# Designing a nanobody against urease subunit gamma

The starting design was a 122-residue nanobody modelled against a largely helical face of urease subunit gamma. All structures here, and all gains, losses and ties in binding, were computed rather than measured.

Target sequence: MQLTQREQEKLLIFVAAELARKRQQRGLKLNYPEAMAILTAEIMEAARDGRSVAEIMTFGTTILRREDVMDGIAEMITDVQVEATFPDGTKLVTLHDPIQE

Starting nanobody: EVQLVESGGRLVRTGGSLRLSCAASGFTISNALVGWFRQAPGKEREVVAAILGEDEEIWHADSVKGRFTISRDNAKNTVYLQMNSLKPEDTAVYYCAALQFDSASGKLYLYWGQGTQVTVSS

The two are predicted to dock like this:
């Protein structure tokens, strides 16, 4: 059985997010790909849980704080764009400046 | 052009060892998540090991922990999977995959290799 490209992306993103969370658990600040992995994974899971795009855009600003990431990372992450699967179809979710603190 | 090229898959006996290589071109492997996946006949593709970022955060699936080791050589832009104590259950096509986040666009890019066959005989 072969996974679709989207299913393959989800597997990699999930692993990346798990690695980034392990870094957080060690008390280390996240770099750019680590922060992006967590943000992307949380959006994808919220979409599968059936939360609306509007709810996810609000939730997305609560996932990471400035203190969770290395200096400069919050300013580097201006947009996060995820094509996410909802129960009723695929929709684009865009978070703007998700690391607010 | 981004490419991932796996090599090293072959037939080995139970208890044997094998090292797989994934050579990358068109991007810098230290800035990406690189993972090894495998797909056995009749089963879903599963991730077995991954290495992320400049700090080389490493993950191994429980089924291979202690037996497989992922590593990276930044000078050769190559990721390795050292497989020891191989079992018939490890028989699969092994794929290298890379996930790169483009900081300028915020877009995610996913690349796959073509796969390399590993067969572990009794």
């Amino acid at each position: 059985m072969q996974l679709t490209q989207r299913e393959q992306e989800k597997l990699l993103i999930f692993v990346a997010a798990e690695l980034a969370r392990k870094r957080q658990q060690r008390g280390l600040k996240l770099n750019y790909p680590e922060a992006m992995a967590i943000l992307t994974a949380e959006i994808m899971e919220a979409a599968r849980d059936g939360r609306s795009v509007a709810e996810i855009m609000t939730f997305g600003t609560t996932i990471l704080r400035r203190e969770d990431v290395m200096d400069g990372i919050a300013e580097m992450i201006t947009d996060v764009q995820v094509e996410a699967t909802f129960p009723d179809g695929t929709k684009l979710v865009t978070l703007h400046d998700p690391i607010q603190e | 052009e981004v490419q991932l090229v796996e090599s090293g898959g072959r037939l080995v006996r139970t208890g044997g060892s094998l090292r797989l290589s994934c050579a990358a071109s068109g991007f810098t492997i230290s800035n990406a998540l690189v993972g090894w996946f495998r797909q056995a006949p009749g089963k879903e593709r599963e991730v077995v090991a991954a290495i992320l970022g400049e700090d080389e955060e490493i993950w191994h699936a429980d089924s291979v922990k202690g037996r497989f080791t992922i590593s990276r050589d930044n000078a050769k832009n190559t990721v390795y999977l050292q497989m020891n104590s191989l079992k018939p259950e490890d028989t699969a096509v092994y794929y290298c995959a890379a996930l790169q986040f483009d900081s300028a666009s915020g877009k995610l890019y996913l690349y796959w290799g073509q796969g390399t066959q590993v067969t572990v005989s009794s």

Numbering is sequential along each chain and follows no antibody scheme.

The nanobody's framework and three binding loops (CDR1 to CDR3) covered a hydrophobic strip formed by target Leu11, Leu12, Ile13, Val15, Ala16 and Leu19. In CDR2, Asp55 and Glu57 formed salt bridges with target arginines, while Phe101 in CDR3 lay against a second target helix, beginning at Tyr32.

## Round 1

The mutation was valine in place of Phe101, whose ring rested on target Tyr32, Pro33 and Met36. Compared with the starting design, the variant showed a predicted loss of affinity and was dropped. It could not be placed reliably on the target, perhaps because a short, branched side chain cannot cover the surface that a ring does.

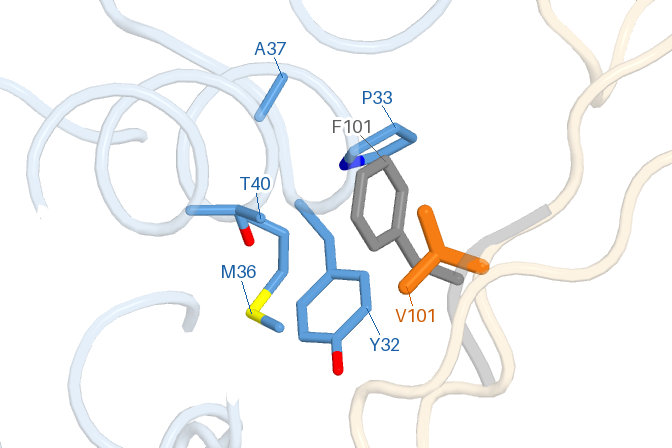
Valine (orange) in place of Phe101 (gray), with target Tyr32, Pro33 and Met36 among the residues in blue. Only one of the repeated predictions is pictured each time, with dashes for its possible hydrogen bonds; the text counts only contacts that most of the models share.

## Round 2

Isoleucine in place of Phe101 came with tryptophan in place of Gly106, a CDR3 residue that grazed target Tyr32, Met36, Asp79 and Gln81. When modelled, the pair appeared to impair binding and was discarded. No trustworthy arrangement emerged, and either the missing ring at 101 or the added bulk at 106 could have been responsible.

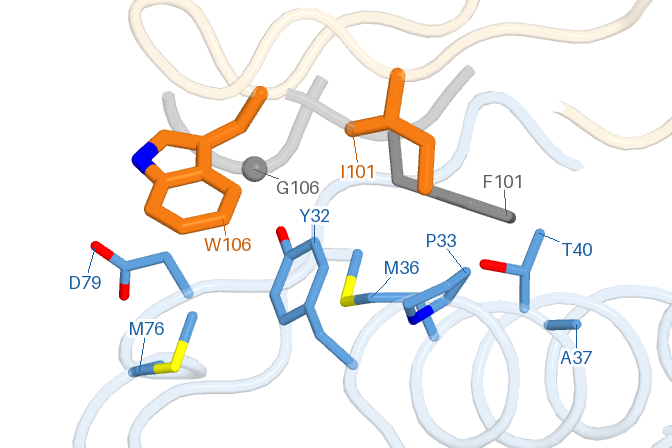
Isoleucine in place of Phe101 and tryptophan in place of Gly106, with target Tyr32, Met36 and Asp79.

## Round 3

This round put asparagine in place of Phe101 and serine in place of Trp59, which covered target Val15 and Leu19 from CDR2. The predicted advantage stayed with the starting design. The variant's position was uncertain, but trading aromatic rings for small polar groups probably buried less hydrophobic surface.

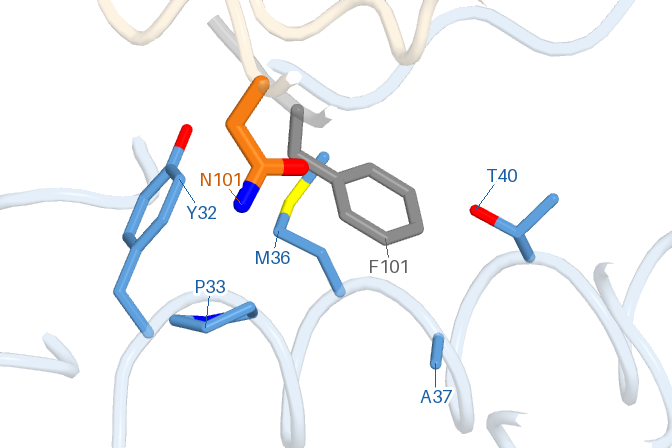
Asparagine in place of Phe101, with target Tyr32, Pro33 and Met36.

## Round 4

The mutations were arginine in place of Glu54, isoleucine in place of Leu99, and valine in place of both Phe101 and Leu110. Glu54 in CDR2 had skimmed target Asn31. In CDR3, Leu99 had touched target Leu12 and Ile13, and Leu110 target Gln8, Glu9 and Leu12.

Predicted binding went down, with no dependable structure, and the set was dropped. Valine at 101 had already hurt alone and may have sufficed here.

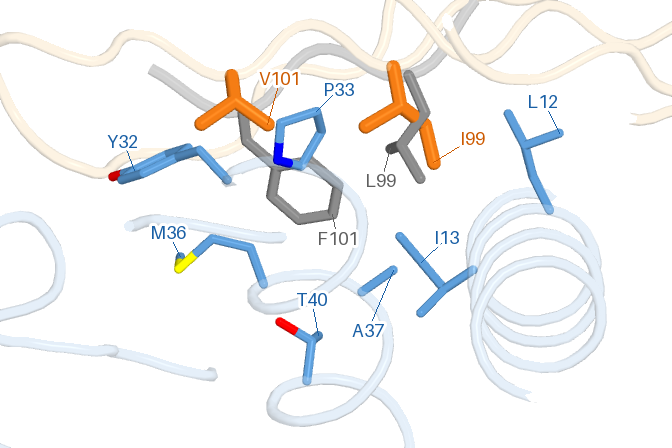
Valine in place of Phe101 and isoleucine in place of Leu99, with target Leu12, Ile13, Tyr32 and Met36.

## Round 5

Tyrosine in place of Phe101 was paired with methionine in place of Asp102, which brushed target Tyr32. Computed binding afterwards was about the same, so the starting design stayed.

Tyr101 lay against target Tyr32 and Met36 and hydrogen-bonded to Thr40 and the Met36 backbone, while binder Met102 found no lasting partner. Keeping an aromatic ring probably preserved the fit, though the new hydrogen bonds brought no evident net gain.

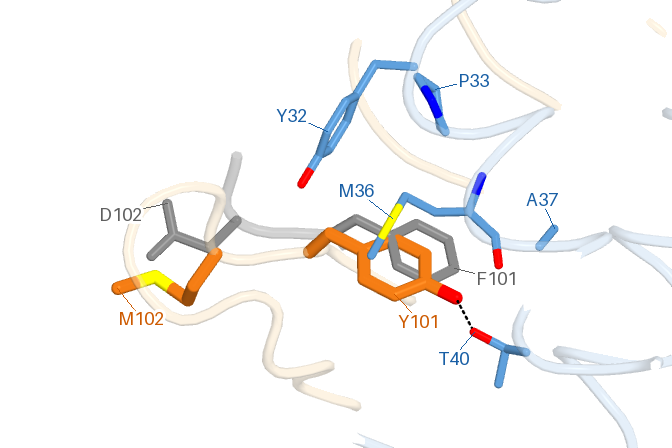
Tyrosine in place of Phe101 and methionine in place of Asp102, with target Tyr32, Met36 and Thr40.

## Round 6

The mutation was threonine in place of Ser103, a CDR3 residue resting on target Tyr32. Relative to the starting design, this binder gained predicted affinity and became the best design so far.

Thr103 still met Tyr32, perhaps more snugly with its extra methyl group. Binder Ser105 gained a backbone hydrogen bond to target Gln81, and Leu52 and Glu57 reached target Ala16 and Leu19 respectively, although Phe101 left target Pro33.

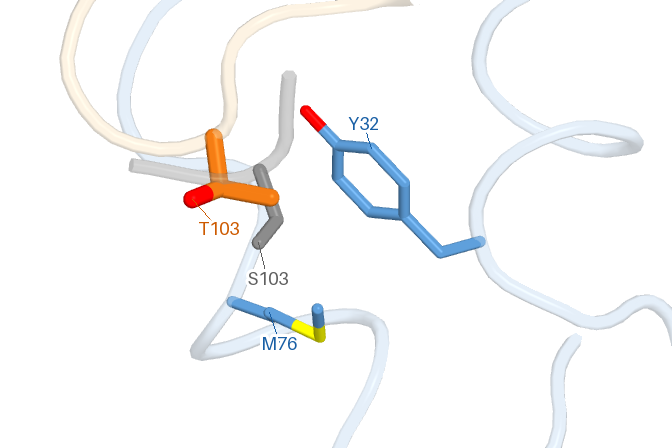
Threonine in place of Ser103, with target Tyr32 and Met76.

## Round 7

This variant had arginine in place of binder Asn31, glutamate in place of Asp55, proline in place of Leu99 and aspartate in place of Gly106. On the target, the old residues had respectively grazed Pro33, paired with Arg23, covered Leu12 and Ile13, and made a backbone-to-backbone hydrogen bond with Gln81.

The modelled combination appeared to impair binding severely and was rejected. No reliable complex emerged. Proline may have distorted CDR3, and Asp106 may have repelled target Asp79, but neither was tested alone.

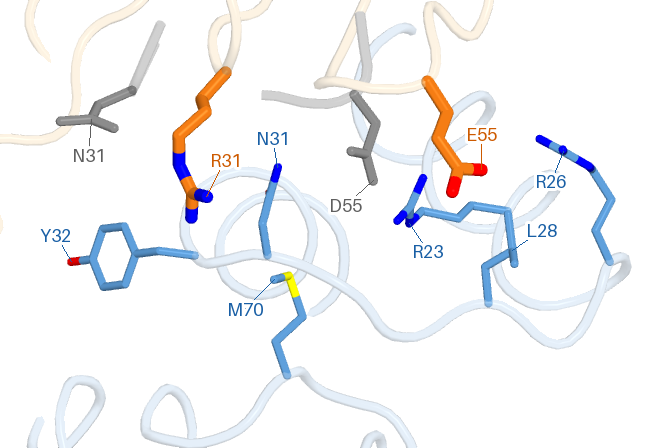
Glutamate in place of Asp55 and arginine in place of binder Asn31, with target Arg23, Arg26, Asn31 and Tyr32.

## Round 8

Tryptophan in place of Gly106 was now tried alone, where the glycine's backbone had bonded to that of target Gln81. The predicted advantage went to the best design so far, and glycine stayed. The variant had no convincing placement, suggesting that so large a side chain crowded this close approach between the chains.

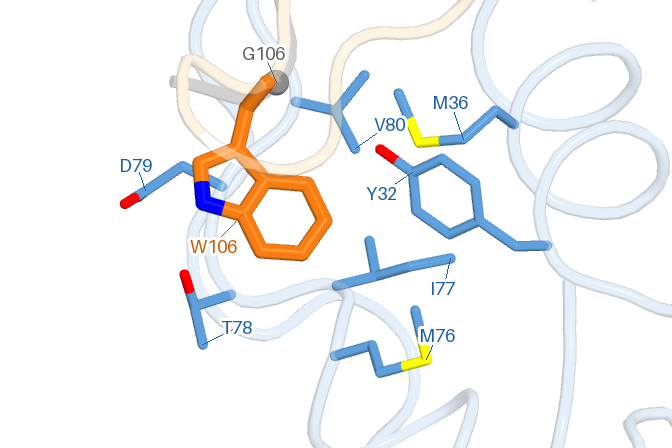
Tryptophan in place of Gly106, with target Tyr32, Met36, Met76 and Asp79.

## Round 9

This round put asparagine in place of both Asp55 and Gly106, serine in place of Glu57 and isoleucine in place of Thr103. Both acids had paired with target Arg23, and Glu57 also with Arg26. Thr103 had touched target Tyr32, and Gly106 target Gln81. Predicted binding stayed roughly put, and nothing was kept.

The salt bridges vanished, as did the bond from Ser105 to target Gln81. However, Ile103 reached target Met76, and Asn106 hydrogen-bonded to target Tyr32 and the Met76 backbone. Gains and losses may have cancelled.

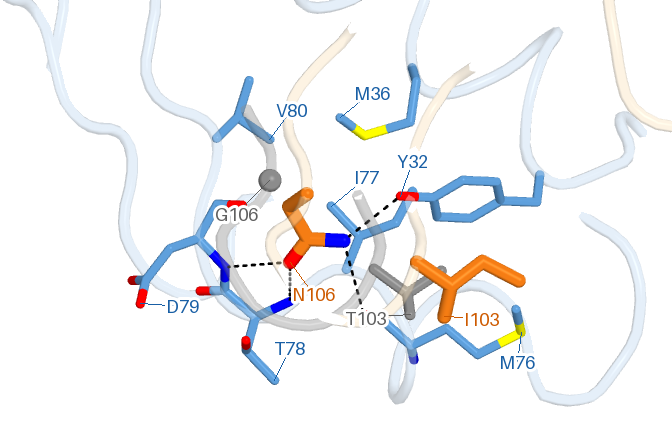
Asparagine in place of Gly106 and isoleucine in place of Thr103, with target Tyr32 and Met76.

## Round 10

Proline in place of Leu33, which met target Leu12 and Ala16 from CDR1, accompanied histidine in place of Ser105, whose backbone bonded to target Gln81. Expected binding afterwards was about the same, and neither was adopted.

The proline kept only Ala16, the histidine merely brushed Gln81, and Glu57 lost its salt bridge to target Arg26. The contacts did not explain why these losses cost so little.

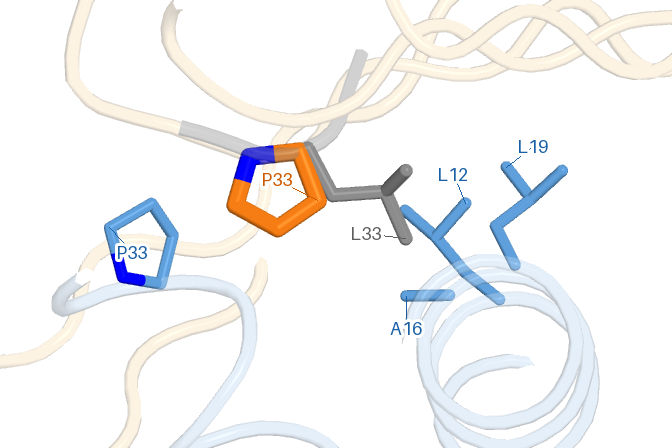
Proline in place of binder Leu33, with target Leu12, Ala16, Leu19 and Pro33.

## Round 11

The mutation was isoleucine in place of Trp59, which spanned target Val15 and Leu19. Compared with the best design so far, the variant showed essentially no change in predicted affinity, so tryptophan stayed.

Ile59 held only Leu19, but framework Phe37 picked up target Leu11 and Val15, and framework Gln39 hydrogen-bonded to the backbone of target Met1. These contacts may have compensated for the lost ring.

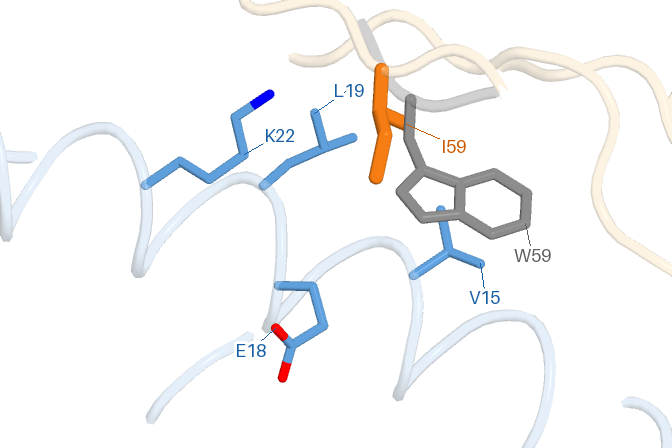
Isoleucine in place of Trp59, with target Val15 and Leu19.

## Round 12

Isoleucine in place of Leu99, which sat against target Leu12 and Ile13, was modelled alone. It appeared to enhance predicted binding and was carried forward.

Its partners were unchanged, so the contacts offered no explanation, though branching nearer the backbone may have improved the fit. The same mutation had been part of the losing set in round 4, showing that a group's outcome need not describe each member.

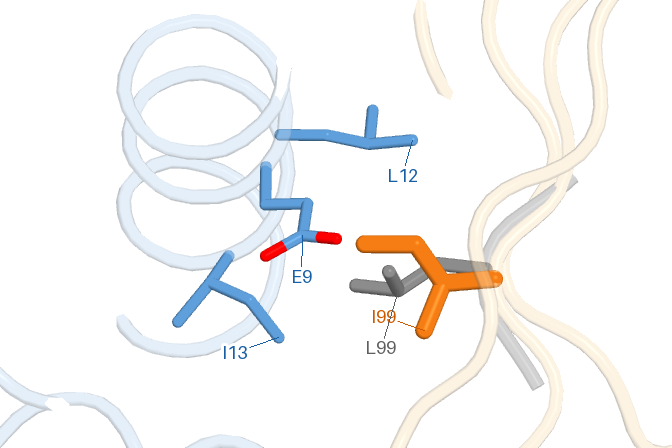
Isoleucine in place of Leu99, with target Glu9, Leu12 and Ile13.

## Round 13

CDR2 received serine in place of Glu54 and alanine in place of Ile58, residues that had only skimmed target Asn31 and Leu19 respectively. Against the best design so far, the predicted advantage went to the variant, and both mutations were kept.

Ser54 lightly touched target Arg23, Asn31 and Glu34, while Ala58 still skimmed Leu19. Removing a negative charge near target Glu34 may have helped, but neither mutation was isolated.

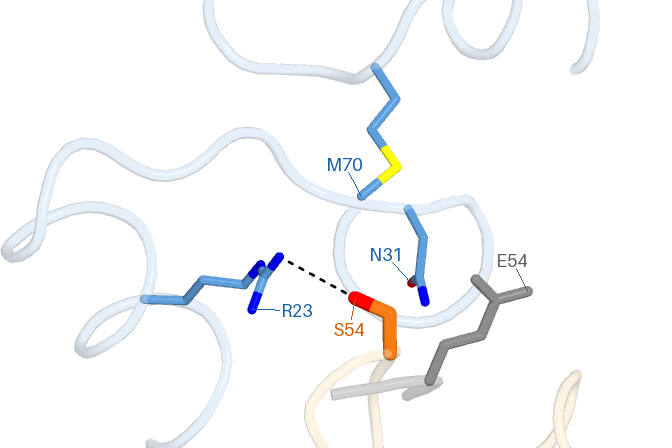
Serine in place of Glu54, with target Arg23, Asn31 and Met70.

## Round 14

This round put aspartate in place of binder Asn31, asparagine in place of Asp55, and phenylalanine in place of both Leu52 and Tyr109. Asn31 had grazed target Pro33, Asp55 had paired with target Arg23, and Leu52 had touched target Ala16, Pro33 and Glu34. Tyr109 had no steady partner.

Computed binding fell, and the set was dropped. Phe52 added target Leu19, Asn55 lost the salt bridge, and the other two remained peripheral. Crowding at 52 or the lost charge pair could have contributed.

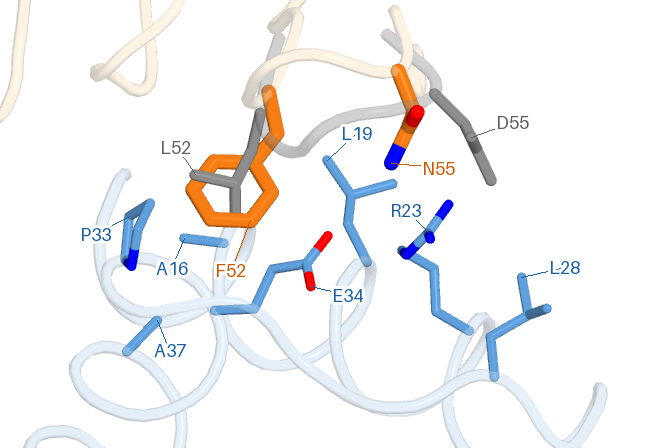
Phenylalanine in place of Leu52 and asparagine in place of Asp55, with target Leu19, Arg23, Pro33 and Glu34.

## Round 15

Phenylalanine in place of Leu52 returned, alongside valine in place of Ala97, a CDR3 residue just within reach of target Leu12. Predicted binding afterwards was weaker, and both were discarded.

Yet Phe52 added target Leu19 and Ala37, and Val97 settled against Leu12. Extra contacts need not mean a better fit. Phe52, shared with the previous loss, was the likelier culprit, perhaps because the site was too tight for a ring.

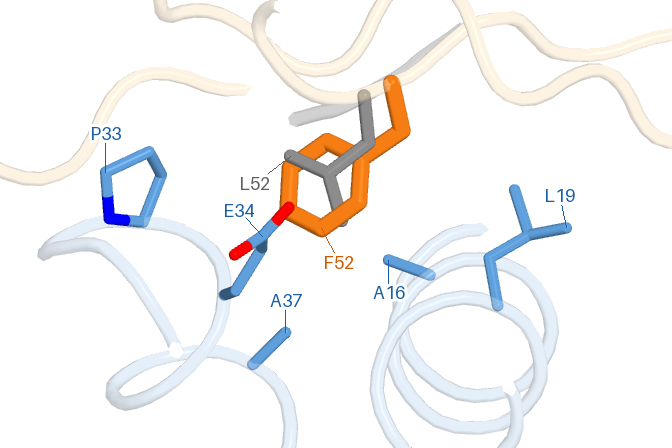
Phenylalanine in place of Leu52, with target Ala16, Leu19, Pro33, Glu34 and Ala37.

## Round 16

Valine in place of Ala58, which brushed target Leu19, came with leucine in place of Phe101, then touching target Ile13, Tyr32 and Met36. Compared with the best design so far, this binder showed a large predicted loss of affinity and was rejected. It could not be positioned with confidence. Earlier rounds pointed to the missing ring, suggesting that hydrophobicity alone was insufficient at 101.

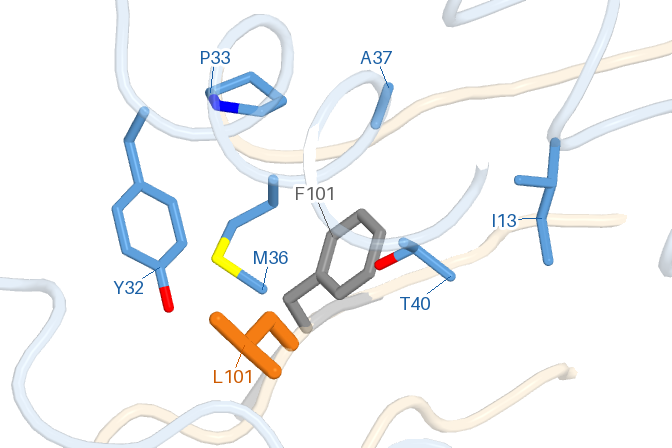
Leucine in place of Phe101, with target Ile13, Tyr32 and Met36.

## Round 17

This variant had phenylalanine in place of each of Leu33, Ile99 and Leu110, plus asparagine in place of Asp55. Leu33 had touched target Leu12 and Ala16; Ile99, target Glu9, Leu12 and Ile13; and Leu110, target Glu9. Asp55 had paired with target Arg23. In the model, the combination appeared to enhance binding greatly, and it became the best design so far.

Phe33 now spanned two target helices, from Ala16 to Pro33 and Ala37. Phe99 covered target Leu12, Ile13 and Ala16, and Phe110 met target Glu9 and Leu12. Asn55 lay against target Arg23 and hydrogen-bonded to Glu34, while Ser54 gained a hydrogen bond to target Asn31. The rings plausibly filled the interface more completely, especially over the small alanines, but no single mutation could be credited.

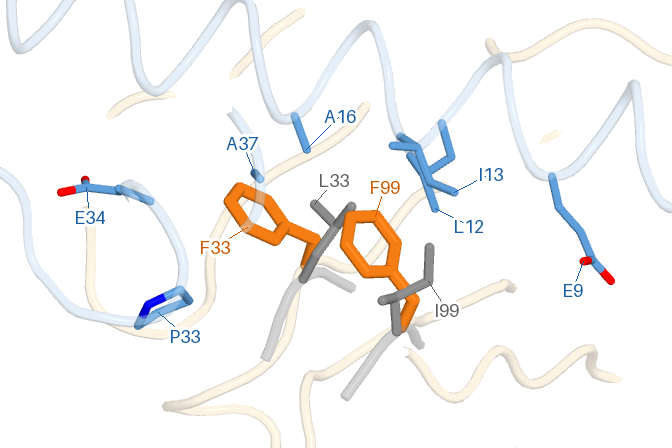
Phenylalanine in place of both Leu33 and Ile99, with target Leu12, Ile13, Ala16, Pro33 and Ala37.

## Round 18

The mutation was isoleucine in place of Leu108, a CDR3 residue lying on target Ile13. The predicted advantage went to the best design so far, and leucine stayed.

Ile108 still touched Ile13, and Thr103 and Phe110 even gained target Met76 and Ile13 respectively, so the contacts left the loss unexplained. The exchange that helped at 99 did not transfer to 108.

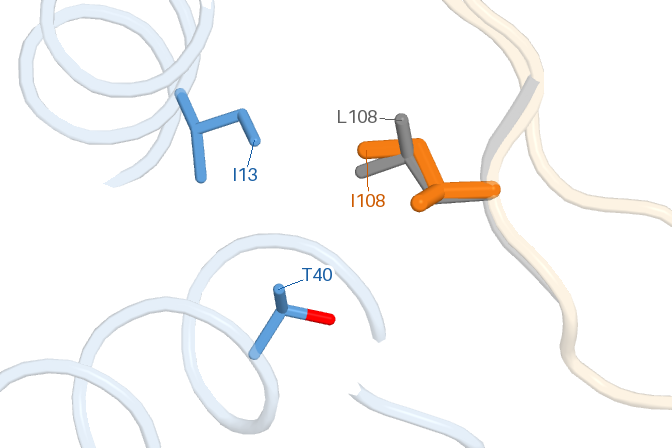
Isoleucine in place of Leu108, with target Ile13 and Thr40.

## Round 19

This round put leucine in place of Trp59, which still covered target Val15 and Leu19. Predicted binding went down sharply, and tryptophan was retained.

Leu59 kept only Leu19. Binder Phe33 left target Pro33 and Ala37 for Leu12 and Val15, and framework Phe37 lost target Gln8. Because isoleucine had been tolerated in round 11, smaller size alone was an unlikely explanation. In this later design, the tryptophan may have helped hold Phe33 across both helices.

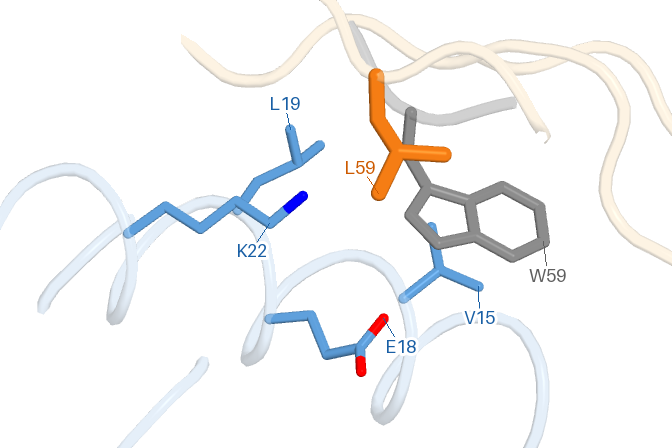
Leucine in place of Trp59, with target Val15 and Leu19.

## The resulting design

The best design overall came from round 17 and was predicted to bind far better than the start. It carried phenylalanine in place of Leu33, Leu99 and Leu110, serine in place of Glu54, asparagine in place of Asp55, alanine in place of Ile58 and threonine in place of Ser103.

Final nanobody: EVQLVESGGRLVRTGGSLRLSCAASGFTISNAFVGWFRQAPGKEREVVAAILGSNEEAWHADSVKGRFTISRDNAKNTVYLQMNSLKPEDTAVYYCAAFQFDTASGKLYFYWGQGTQVTVSS

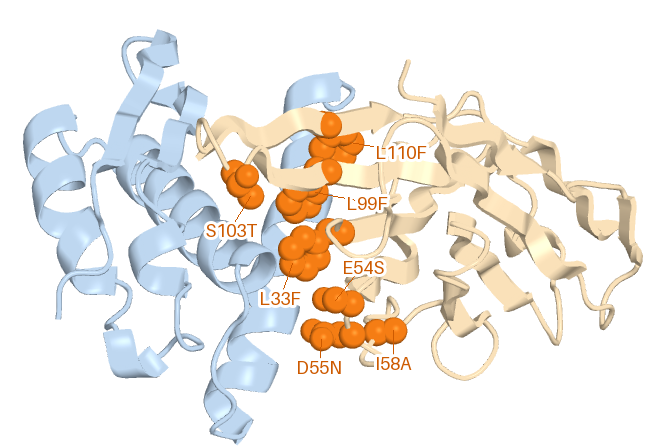
The whole final complex, with the target pale blue, the binder pale orange and side chains that differ from the start as orange spheres.

## What this target wants from a binder

The predictions favored broad aromatic coverage of two target helices. Binder position 101 preferred a ring against target Tyr32 and Met36, with phenylalanine retained and tyrosine tolerated. Phenylalanines at binder positions 33, 99 and 110, supported only as a group, covered target Leu12, Ile13 and Ala16 and reached Pro33 and Ala37. Alongside them, tryptophan at 59 was strongly preferred to leucine over target Val15 and Leu19.

Around that core, the predictions favored threonine at 103 against target Tyr32 and leucine at 108 against target Ile13. The best design placed neutral polar side chains at 54 and 55 near target Asn31 and Glu34, and kept Glu57 paired with target Arg23 and Arg26.

The predictions argued against non-aromatic residues at 101 and tryptophan at 106, where glycine allowed a backbone bond to target Gln81. With less certainty, since neither was tried alone, they also discouraged phenylalanine at 52 and proline at 99.